An arginine on one of the target's helices sat at the centre of the site, paired in the starting model with a glutamate from each chain of an antibody Fv. The target was the copper-sensing transcriptional repressor CsoR, from a candidate-phylum bacterium.

Target sequence: MAQNHANRDKAVINFKKAQTHLARIQKMLSEDAYCVDIMQQNLAVIGLLKSAHKMLMEDHLHSCFQSAMQSDDNKVKSKMTDEILTVMNLLNR

Starting Fv: VH: EVKLEESGAELVRPGASVTLSCAASGYNFLSGSLHWVKQPPVGGLEWIGTLIPYSGRTAYNQNFKGRATLTADKSSSTAYMELRSLTSEDSAVYYCTREGLLVTQDGYFPSIAYWGQGTSVTVSS VL: DIQMTQSPSSLSASLGGKVTITCQSSQDDVFELGWYQHKPGKGPRLLIHYVDEQLPDIPSRFSGSGSGRDYSFSISNLEPEDTATYYCLQYFNNPPTFGAGTKLELK

Predicted structure:
Amino acid sequence: MAQNHANRDKAVINFKKAQTHLARIQKMLSEDAYCVDIMQQNLAVIGLLKSAHKMLMEDHLHSCFQSAMQSDDNKVKSKMTDEILTVMNLLNR
Amino acid sequence: EVKLEESGAELVRPGASVTLSCAASGYNFLSGSLHWVKQPPVGGLEWIGTLIPYSGRTAYNQNFKGRATLTADKSSSTAYMELRSLTSEDSAVYYCTREGLLVTQDGYFPSIAYWGQGTSVTVSS
Amino acid sequence: DIQMTQSPSSLSASLGGKVTITCQSSQDDVFELGWYQHKPGKGPRLLIHYVDEQLPDIPSRFSGSGSGRDYSFSISNLEPEDTATYYCLQYFNNPPTFGAGTKLELK
């Protein structure tokens, strides 16, 4: 489907936004900005990173993961499934 | 709700000084920053300077450095701009505006969303 | 300083039509960027912030997009109330800087 590059491009934008936003947080710290504002900015960065992670997961599921599940190689299927479960567990901790 | 109420119109002589005020309400005055912006009769908007109420730190446009002073009174939630050595080119509408956090899908992001109504300054010979 | 080059400087358009205004930044990925409508006697009104995020009370016919150095603002289904001057503003770095403005008039 027409999602081949859309999720990846959106994830790149979110990572770029997060990178620039971390620079703003450092600037706010150097300017002695209100600490609650700084903490809320940190939460915004976390939100951007989680959104990018979701986009990458969706891209993987619609591409490489789906192709691996159609293969006859059970070792490849098991490895790919374990990789996904590992990443999901790390995200939820 | 968030309001920025600016002082009334000023008619001043060349060479004089003027002090404009911006009374803030409806939010934590210590949160975010305040900007002052000039709108000349002809031309576009020009940033003058920024004040961070929590720390008192300021930054100024090079074109106004030495002539503009930004201060705030935390107890009255009011920001002030003094503009000195006025000329006819300073005749303009002056806005205060708040840069603060707005909620989006991805969290709270800084935005310059709330503006005062503007203060008209006329410098006449 | 980040320079914002806005074009065109003026537009004439028909009711119900669509216009697009552009800003080009002197630096990549200026995501703290807003689009403002400015009418005489009023403070600027924020329509779009963070490049492409519409504020809650703003009609959907106002939209923004862009990345890299190129940012666009569009108004579709033009109405008489859309006669105004429009500005882009970056507040990523101090000093915040405005585009030169675009005067929109409806015929």

All structures and binding outcomes described here were computed predictions, and none was measured. Numbering runs sequentially along each chain and follows no antibody scheme.

Around that arginine, Arg24, the target presented an acidic patch (Glu31, Asp32, Asp37) with Tyr34, a helical face running from Gln40 to Ser51, and a basic patch at Lys16 and Lys17. Each design was made from the reference, meaning the best design so far, and its changes were carried forward only if it replaced that reference.

## Design 1

Heavy-chain S33Y replaced a CDR-H1 serine that had no stable contact with the target. In essence, the change pushed predicted binding upward, and this design became the reference. Tyr33 formed a hydrogen bond with target Glu31, probably because its longer side chain carried a hydroxyl across a gap that serine could not span.

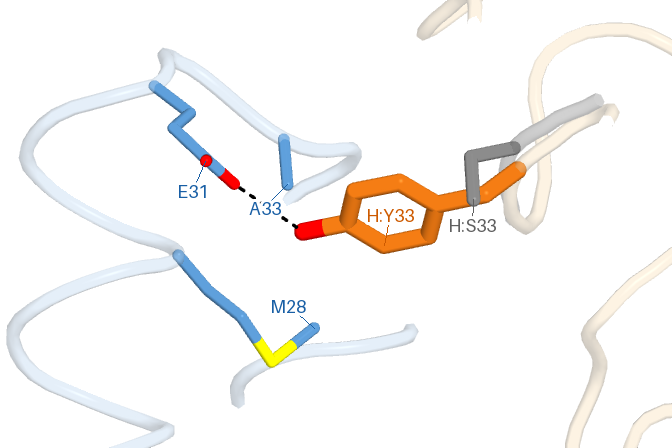
Heavy-chain S33Y, with the old side chain in gray, the new one in orange, and target Met28, Glu31 and Ala33 in blue. The close-ups each come from a single predicted structure, whose polar contacts are dashed; the text follows the consensus of the predictions, so the two can differ.

## Design 2

Heavy-chain Y108L was combined with light-chain E32L and N94Y. Tyr108 had grazed target Gln40, Gln41 and Ala44, Glu32 had formed a salt bridge with target Arg24, and Asn94 had brushed target Lys27. With these changes made, binding was expected to be comparable. Leu108 rested against Gln40, Leu32 kept an uncharged contact with Arg24, and Tyr94 made only glancing contacts. The salt bridge appeared dispensable, unless the other changes compensated.

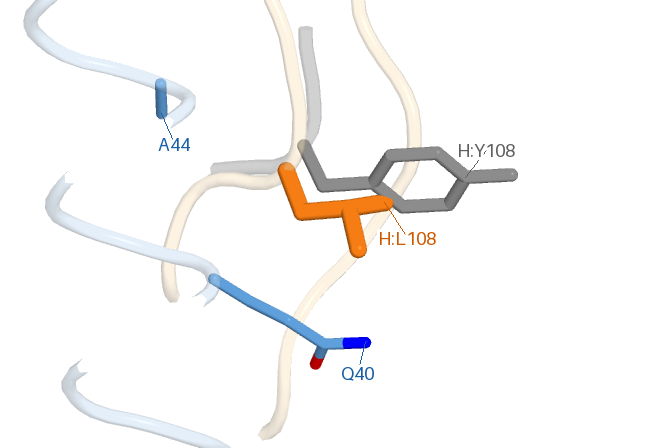
Heavy-chain Y108L beside target Gln40 and Ala44.

## Design 3

Heavy-chain P110R accompanied light-chain F31T and Y50S. On the target, Pro110 had touched Arg24 and Gln41; Phe31 had covered Ile13, Lys16 and Lys17; and Tyr50 had met Lys17 and His21. The takeaway was that modelled binding held steady. Arg110 reached target Met28 but brought its positive charge near Arg24, while Thr31 and the Ser50 backbone hydrogen-bonded to target Thr20 and Lys17, respectively. Gains and losses may have cancelled.

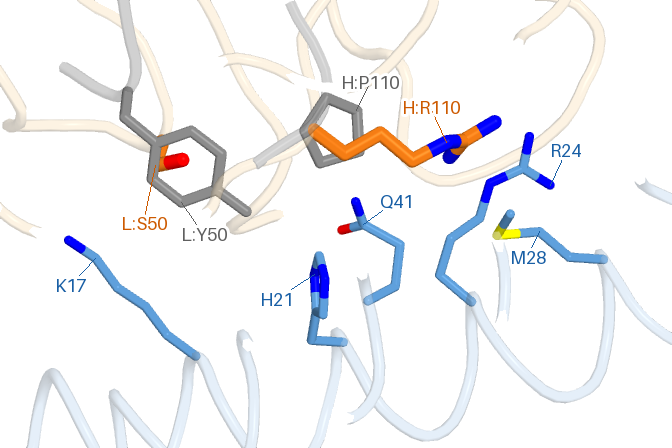
Heavy-chain P110R and light-chain Y50S with target Lys17, His21, Arg24, Met28 and Gln41.

## Design 4

Heavy-chain L101S shortened a CDR-H3 residue that had lain against target Gln40 and Gln41. Essentially, the change left predicted binding where it was. Ser101 hydrogen-bonded to Gln41, suggesting that a polar contact could substitute for nonpolar packing on these amide side chains.

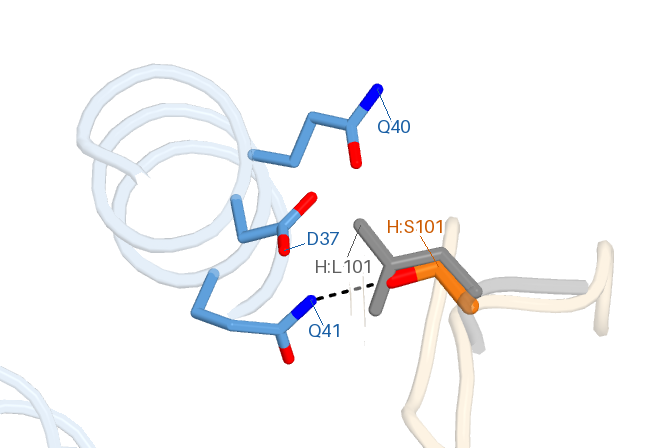
Heavy-chain L101S near target Asp37, Gln40 and Gln41.

## Design 5

Heavy-chain I52V trimmed a CDR-H2 side chain that had leaned on target Glu31. With valine in place, the expected binding was similar. Val52 only skimmed target Glu31, Asp32 and Ala33, so the original contact with this polar edge probably contributed little.

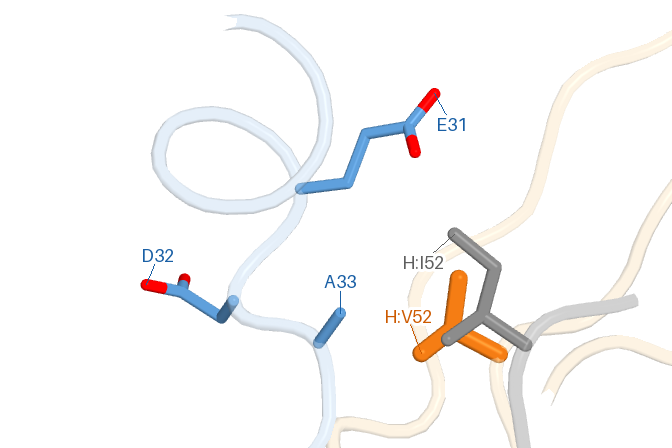
Heavy-chain I52V beside target Glu31, Asp32 and Ala33.

## Design 6

Heavy-chain L30I and D106G were joined by light-chain V51A. Leu30 had brushed target Tyr34, Asp106 had touched target Leu48, and Val51 had no consistent partner. The overall result was unchanged predicted binding. Ile30 settled against Tyr34, whereas Gly106 and Ala51 made no lasting contact. Elsewhere, heavy-chain Asn28 and Ser55 lost hydrogen bonds and Arg57 gained one, possibly an even trade.

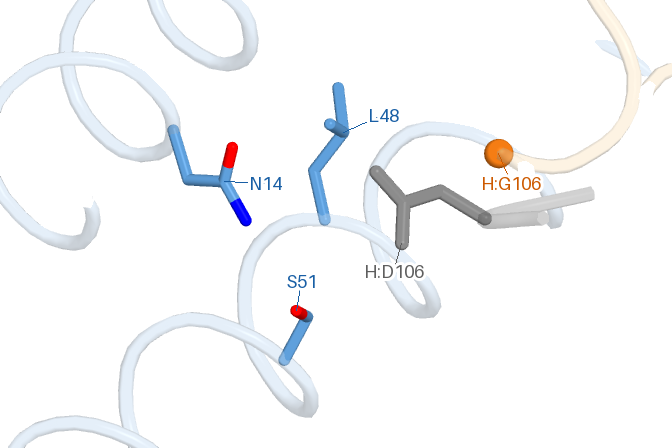
Heavy-chain D106G with target Asn14, Leu48 and Ser51.

## Design 7

Heavy-chain L101T and D106L came with light-chain Y50H. Leu101 had contacted target Gln40 and Gln41, Asp106 target Leu48, and Tyr50 target Lys17 and His21. On balance, the changes moved computed binding in neither direction. All three new residues touched the target only lightly, and light-chain Glu32 lost its salt bridge. New packing of heavy-chain Tyr108 against target Gln40 and Leu43 may have offset these losses.

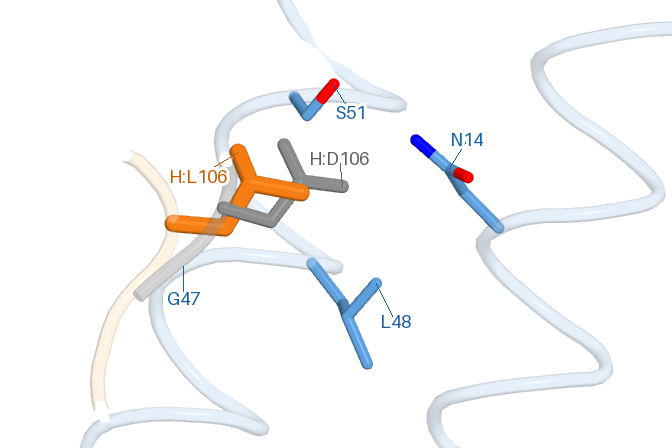
Heavy-chain D106L with target Asn14, Gly47, Leu48 and Ser51.

## Design 8

Heavy-chain D106G, now alone, removed the CDR-H3 side chain that had touched target Leu48. Without it, binding was predicted to be comparable. Gly106 had no steady contact, which suggested that a charged aspartate had gained little from lying against a nonpolar leucine.

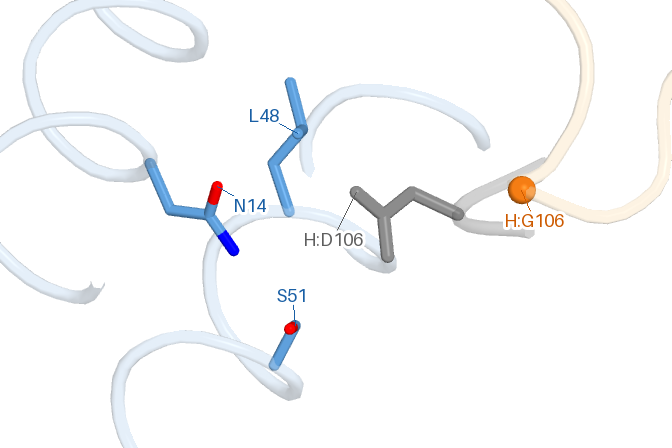
Heavy-chain D106G near target Asn14, Leu48 and Ser51.

## Design 9

Heavy-chain Y33E, R57Q and L101N were made together. Tyr33 had hydrogen-bonded to target Glu31, Arg57 had formed a salt bridge with target Asp32, and Leu101 had rested on target Gln40 and Gln41. The takeaway was that predicted binding deteriorated.

Glu33 placed a negative charge near Glu31, and Gln57 exchanged the salt bridge for a hydrogen bond to the Glu31 backbone. Asn101 hydrogen-bonded to both glutamines and the backbone of target Asp37. A poorer charge match with the acidic patch was the likely cause, although no single change could be blamed.

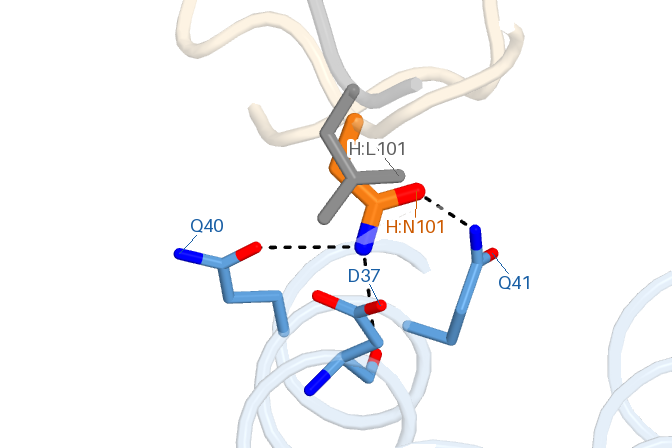
Heavy-chain L101N with target Asp37, Gln40 and Gln41.

## Design 10

Light-chain Y91F removed the hydroxyl from a CDR-L3 tyrosine that had only grazed target Arg24 in the reference. In effect, modelled binding stayed level. Phe91 lay against Arg24 and made a backbone hydrogen bond to it, while light-chain Glu32 lost its hold on that arginine. One interaction appeared to replace another.

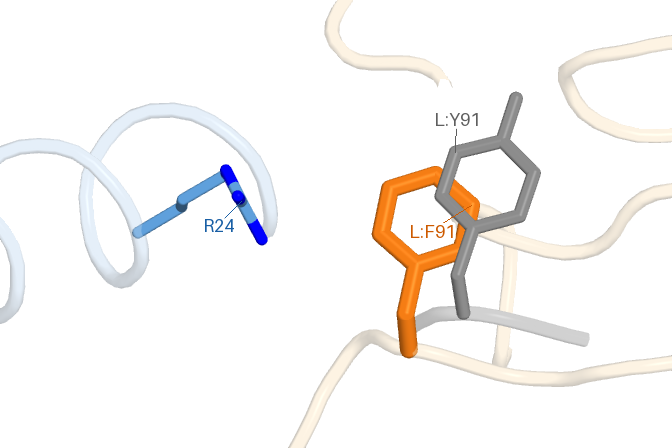
Light-chain Y91F beside target Arg24.

## Design 11

Light-chain Y50F altered a CDR-L2 tyrosine that had touched target Lys17 and hydrogen-bonded to target His21. With this change made, binding was expected to be much the same. Phe50 kept Lys17 and reached target Leu48, while the His21 bond and the light-chain Glu32 salt bridge disappeared. Neither lost interaction seemed essential.

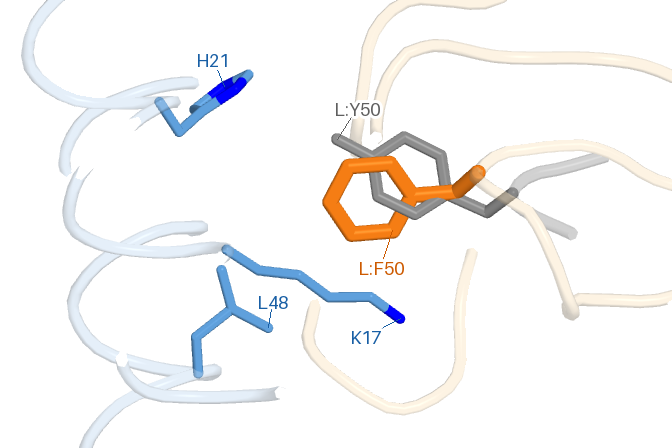
Light-chain Y50F with target Lys17, His21 and Leu48.

## Design 12

Heavy-chain P110L replaced the CDR-H3 proline that had sat against target Arg24 and Gln41. The upshot was that predicted binding improved, and this design became the reference. Leu110 kept Gln41 and reached target Met28, while heavy-chain Leu30 and Asp106 gained contact with target Tyr34 and Gly47, respectively.

Leucine probably suited the nonpolar methionine. Arginine had also reached it in Design 3, without a net gain, but had carried a like charge toward Arg24. Removing proline may also have let the loop adjust.

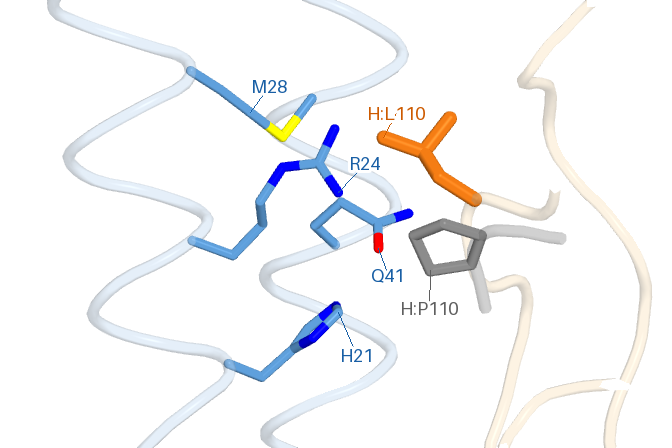
Heavy-chain P110L among target His21, Arg24, Met28 and Gln41.

## Design 13

Heavy-chain G32R and L110Y were combined with light-chain F31E. The Gly32 backbone had hydrogen-bonded to target Asp37, Leu110 had contacted target Met28 and Gln41, and Phe31 had lain along target Lys16 and Lys17. Put simply, the changes pushed predicted binding sharply downward. The complex could not be modelled reliably, so no contacts explained the loss. Crowding at the two heavy-chain positions and loss of the light-chain ring were plausible causes that could not be separated.

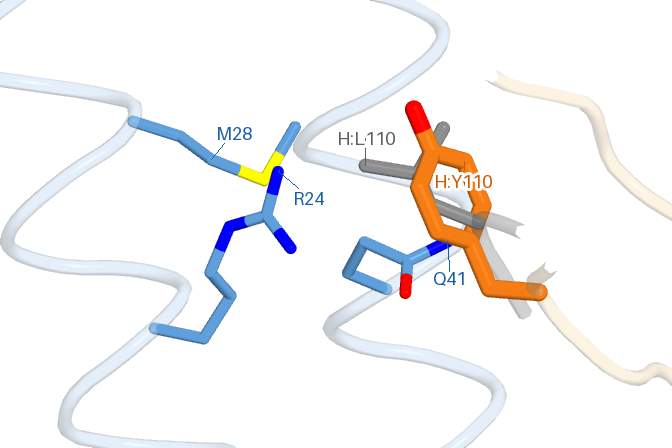
Heavy-chain L110Y, laid onto the earlier design's pose, with target Arg24, Met28 and Gln41.

## Design 14

Light-chain E32D shortened the CDR-L1 residue that had formed a salt bridge with target Arg24. With aspartate there, binding was predicted to be comparable. Asp32 hydrogen-bonded to target His21 instead, suggesting that this position could change partners at little cost.

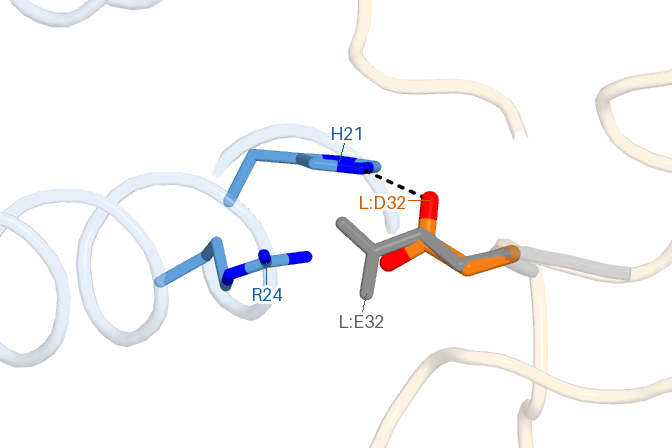
Light-chain E32D with target His21 and Arg24.

## Design 15

Heavy-chain Y108L, now alone, replaced a tyrosine that had touched target Gln40 and bonded through its backbone to target Gln41. The conclusion was that computed binding held steady. Leu108 retained the backbone hydrogen bond, so the aromatic ring was probably unnecessary.

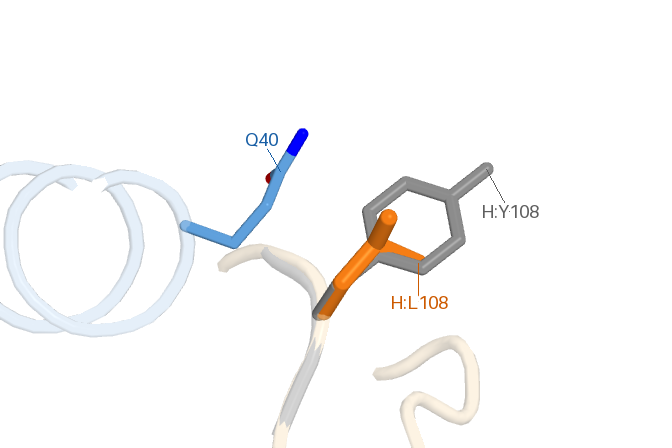
Heavy-chain Y108L beside target Gln40.

## Design 16

Heavy-chain D106Y and Y108L were paired with light-chain E32D. On the target, Asp106 had touched Gly47 and Leu48 and hydrogen-bonded to Ser51, Tyr108 had engaged Gln40 and Gln41, and Glu32 had paired with Arg24. Together, the changes pushed predicted binding upward, and all three entered the reference.

Tyr106 spread across target Asn14, Gly47, Leu48 and Ser51. Leu108 kept the backbone bond, Asp32 formed a salt bridge with Arg24, and heavy-chain Leu110 gained a backbone hydrogen bond to the same arginine. Because Y108L and E32D had each been neutral alone, the broad ring of Tyr106 was the likeliest contributor, though a joint effect remained possible.

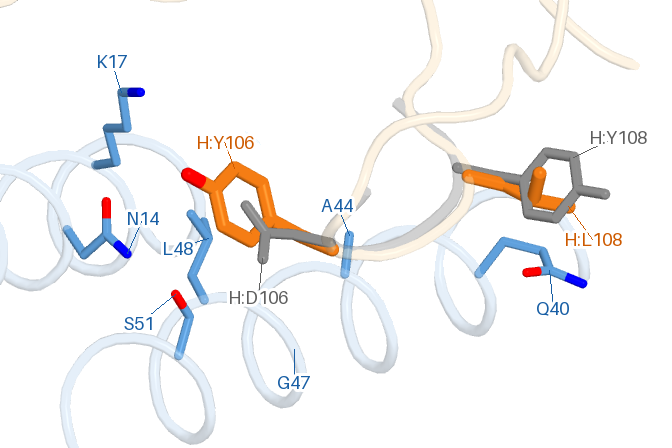
Heavy-chain D106Y and Y108L with target Asn14, Gln40, Ala44, Gly47, Leu48 and Ser51.

## Design 17

Heavy-chain Y106P replaced the tyrosine that had covered target Asn14, Gly47, Leu48 and Ser51. With proline there, binding was expected to be poorer. Pro106 retained only Gly47 and Leu48, supporting the inference that tyrosine's wider coverage mattered, although proline may also have constrained the loop.

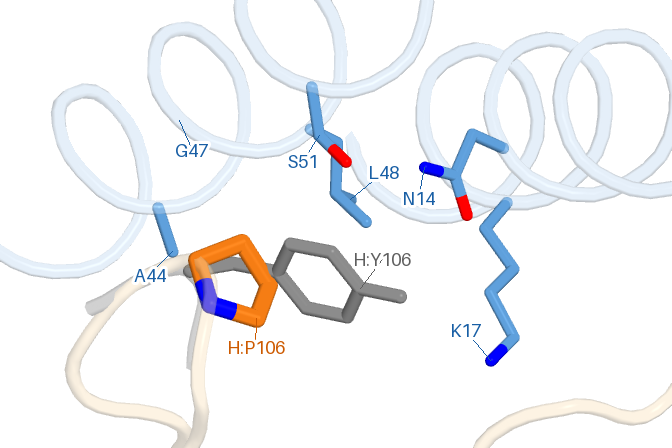
Heavy-chain Y106P with target Asn14, Gly47, Leu48 and Ser51.

## Final design and target preferences

Design 16 was the best overall, carrying heavy-chain S33Y, D106Y, Y108L and P110L and light-chain E32D. Its predicted binding was far better than that of the starting Fv, and its interface was modelled with moderate confidence.

Final Fv: VH: EVKLEESGAELVRPGASVTLSCAASGYNFLSGYLHWVKQPPVGGLEWIGTLIPYSGRTAYNQNFKGRATLTADKSSSTAYMELRSLTSEDSAVYYCTREGLLVTQYGLFLSIAYWGQGTSVTVSS VL: DIQMTQSPSSLSASLGGKVTITCQSSQDDVFDLGWYQHKPGKGPRLLIHYVDEQLPDIPSRFSGSGSGRDYSFSISNLEPEDTATYYCLQYFNNPPTFGAGTKLELK

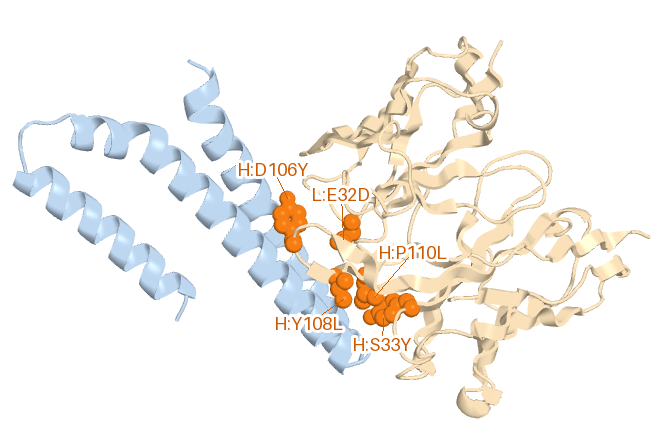
The whole final complex, with the target in pale blue, the binder in pale orange, and side chains that differ from the start as orange spheres.

The predictions favored uncharged heavy-chain residues large enough to reach more of the target: a tyrosine at 33 to hydrogen-bond with target Glu31, a leucine at 110 against target Met28, and probably a broad aromatic ring at 106 over target Gly47 and Leu48.

Several retained contacts also carried the modelled interface, although none was tested alone. Heavy-chain Glu99 and Arg57 supplied opposite charges to target Arg24 and Asp32, and heavy-chain Ser31 and Gly32 hydrogen-bonded to target Asp37. Heavy-chain Phe109 covered target His21, Ala44 and Leu48, while light-chain Phe31 lay along the target's lysines. Heavy-chain positions 52, 101 and 108 and light-chain positions 32, 50 and 91 tolerated the single changes tried.

The predictions disfavored proline in place of heavy-chain Tyr106. On the less certain evidence of combined changes, they also argued against making the binder more negative opposite target Glu31 and Asp32, and against adding bulk at heavy-chain 32 and 110 while replacing light-chain Phe31 with an acidic residue.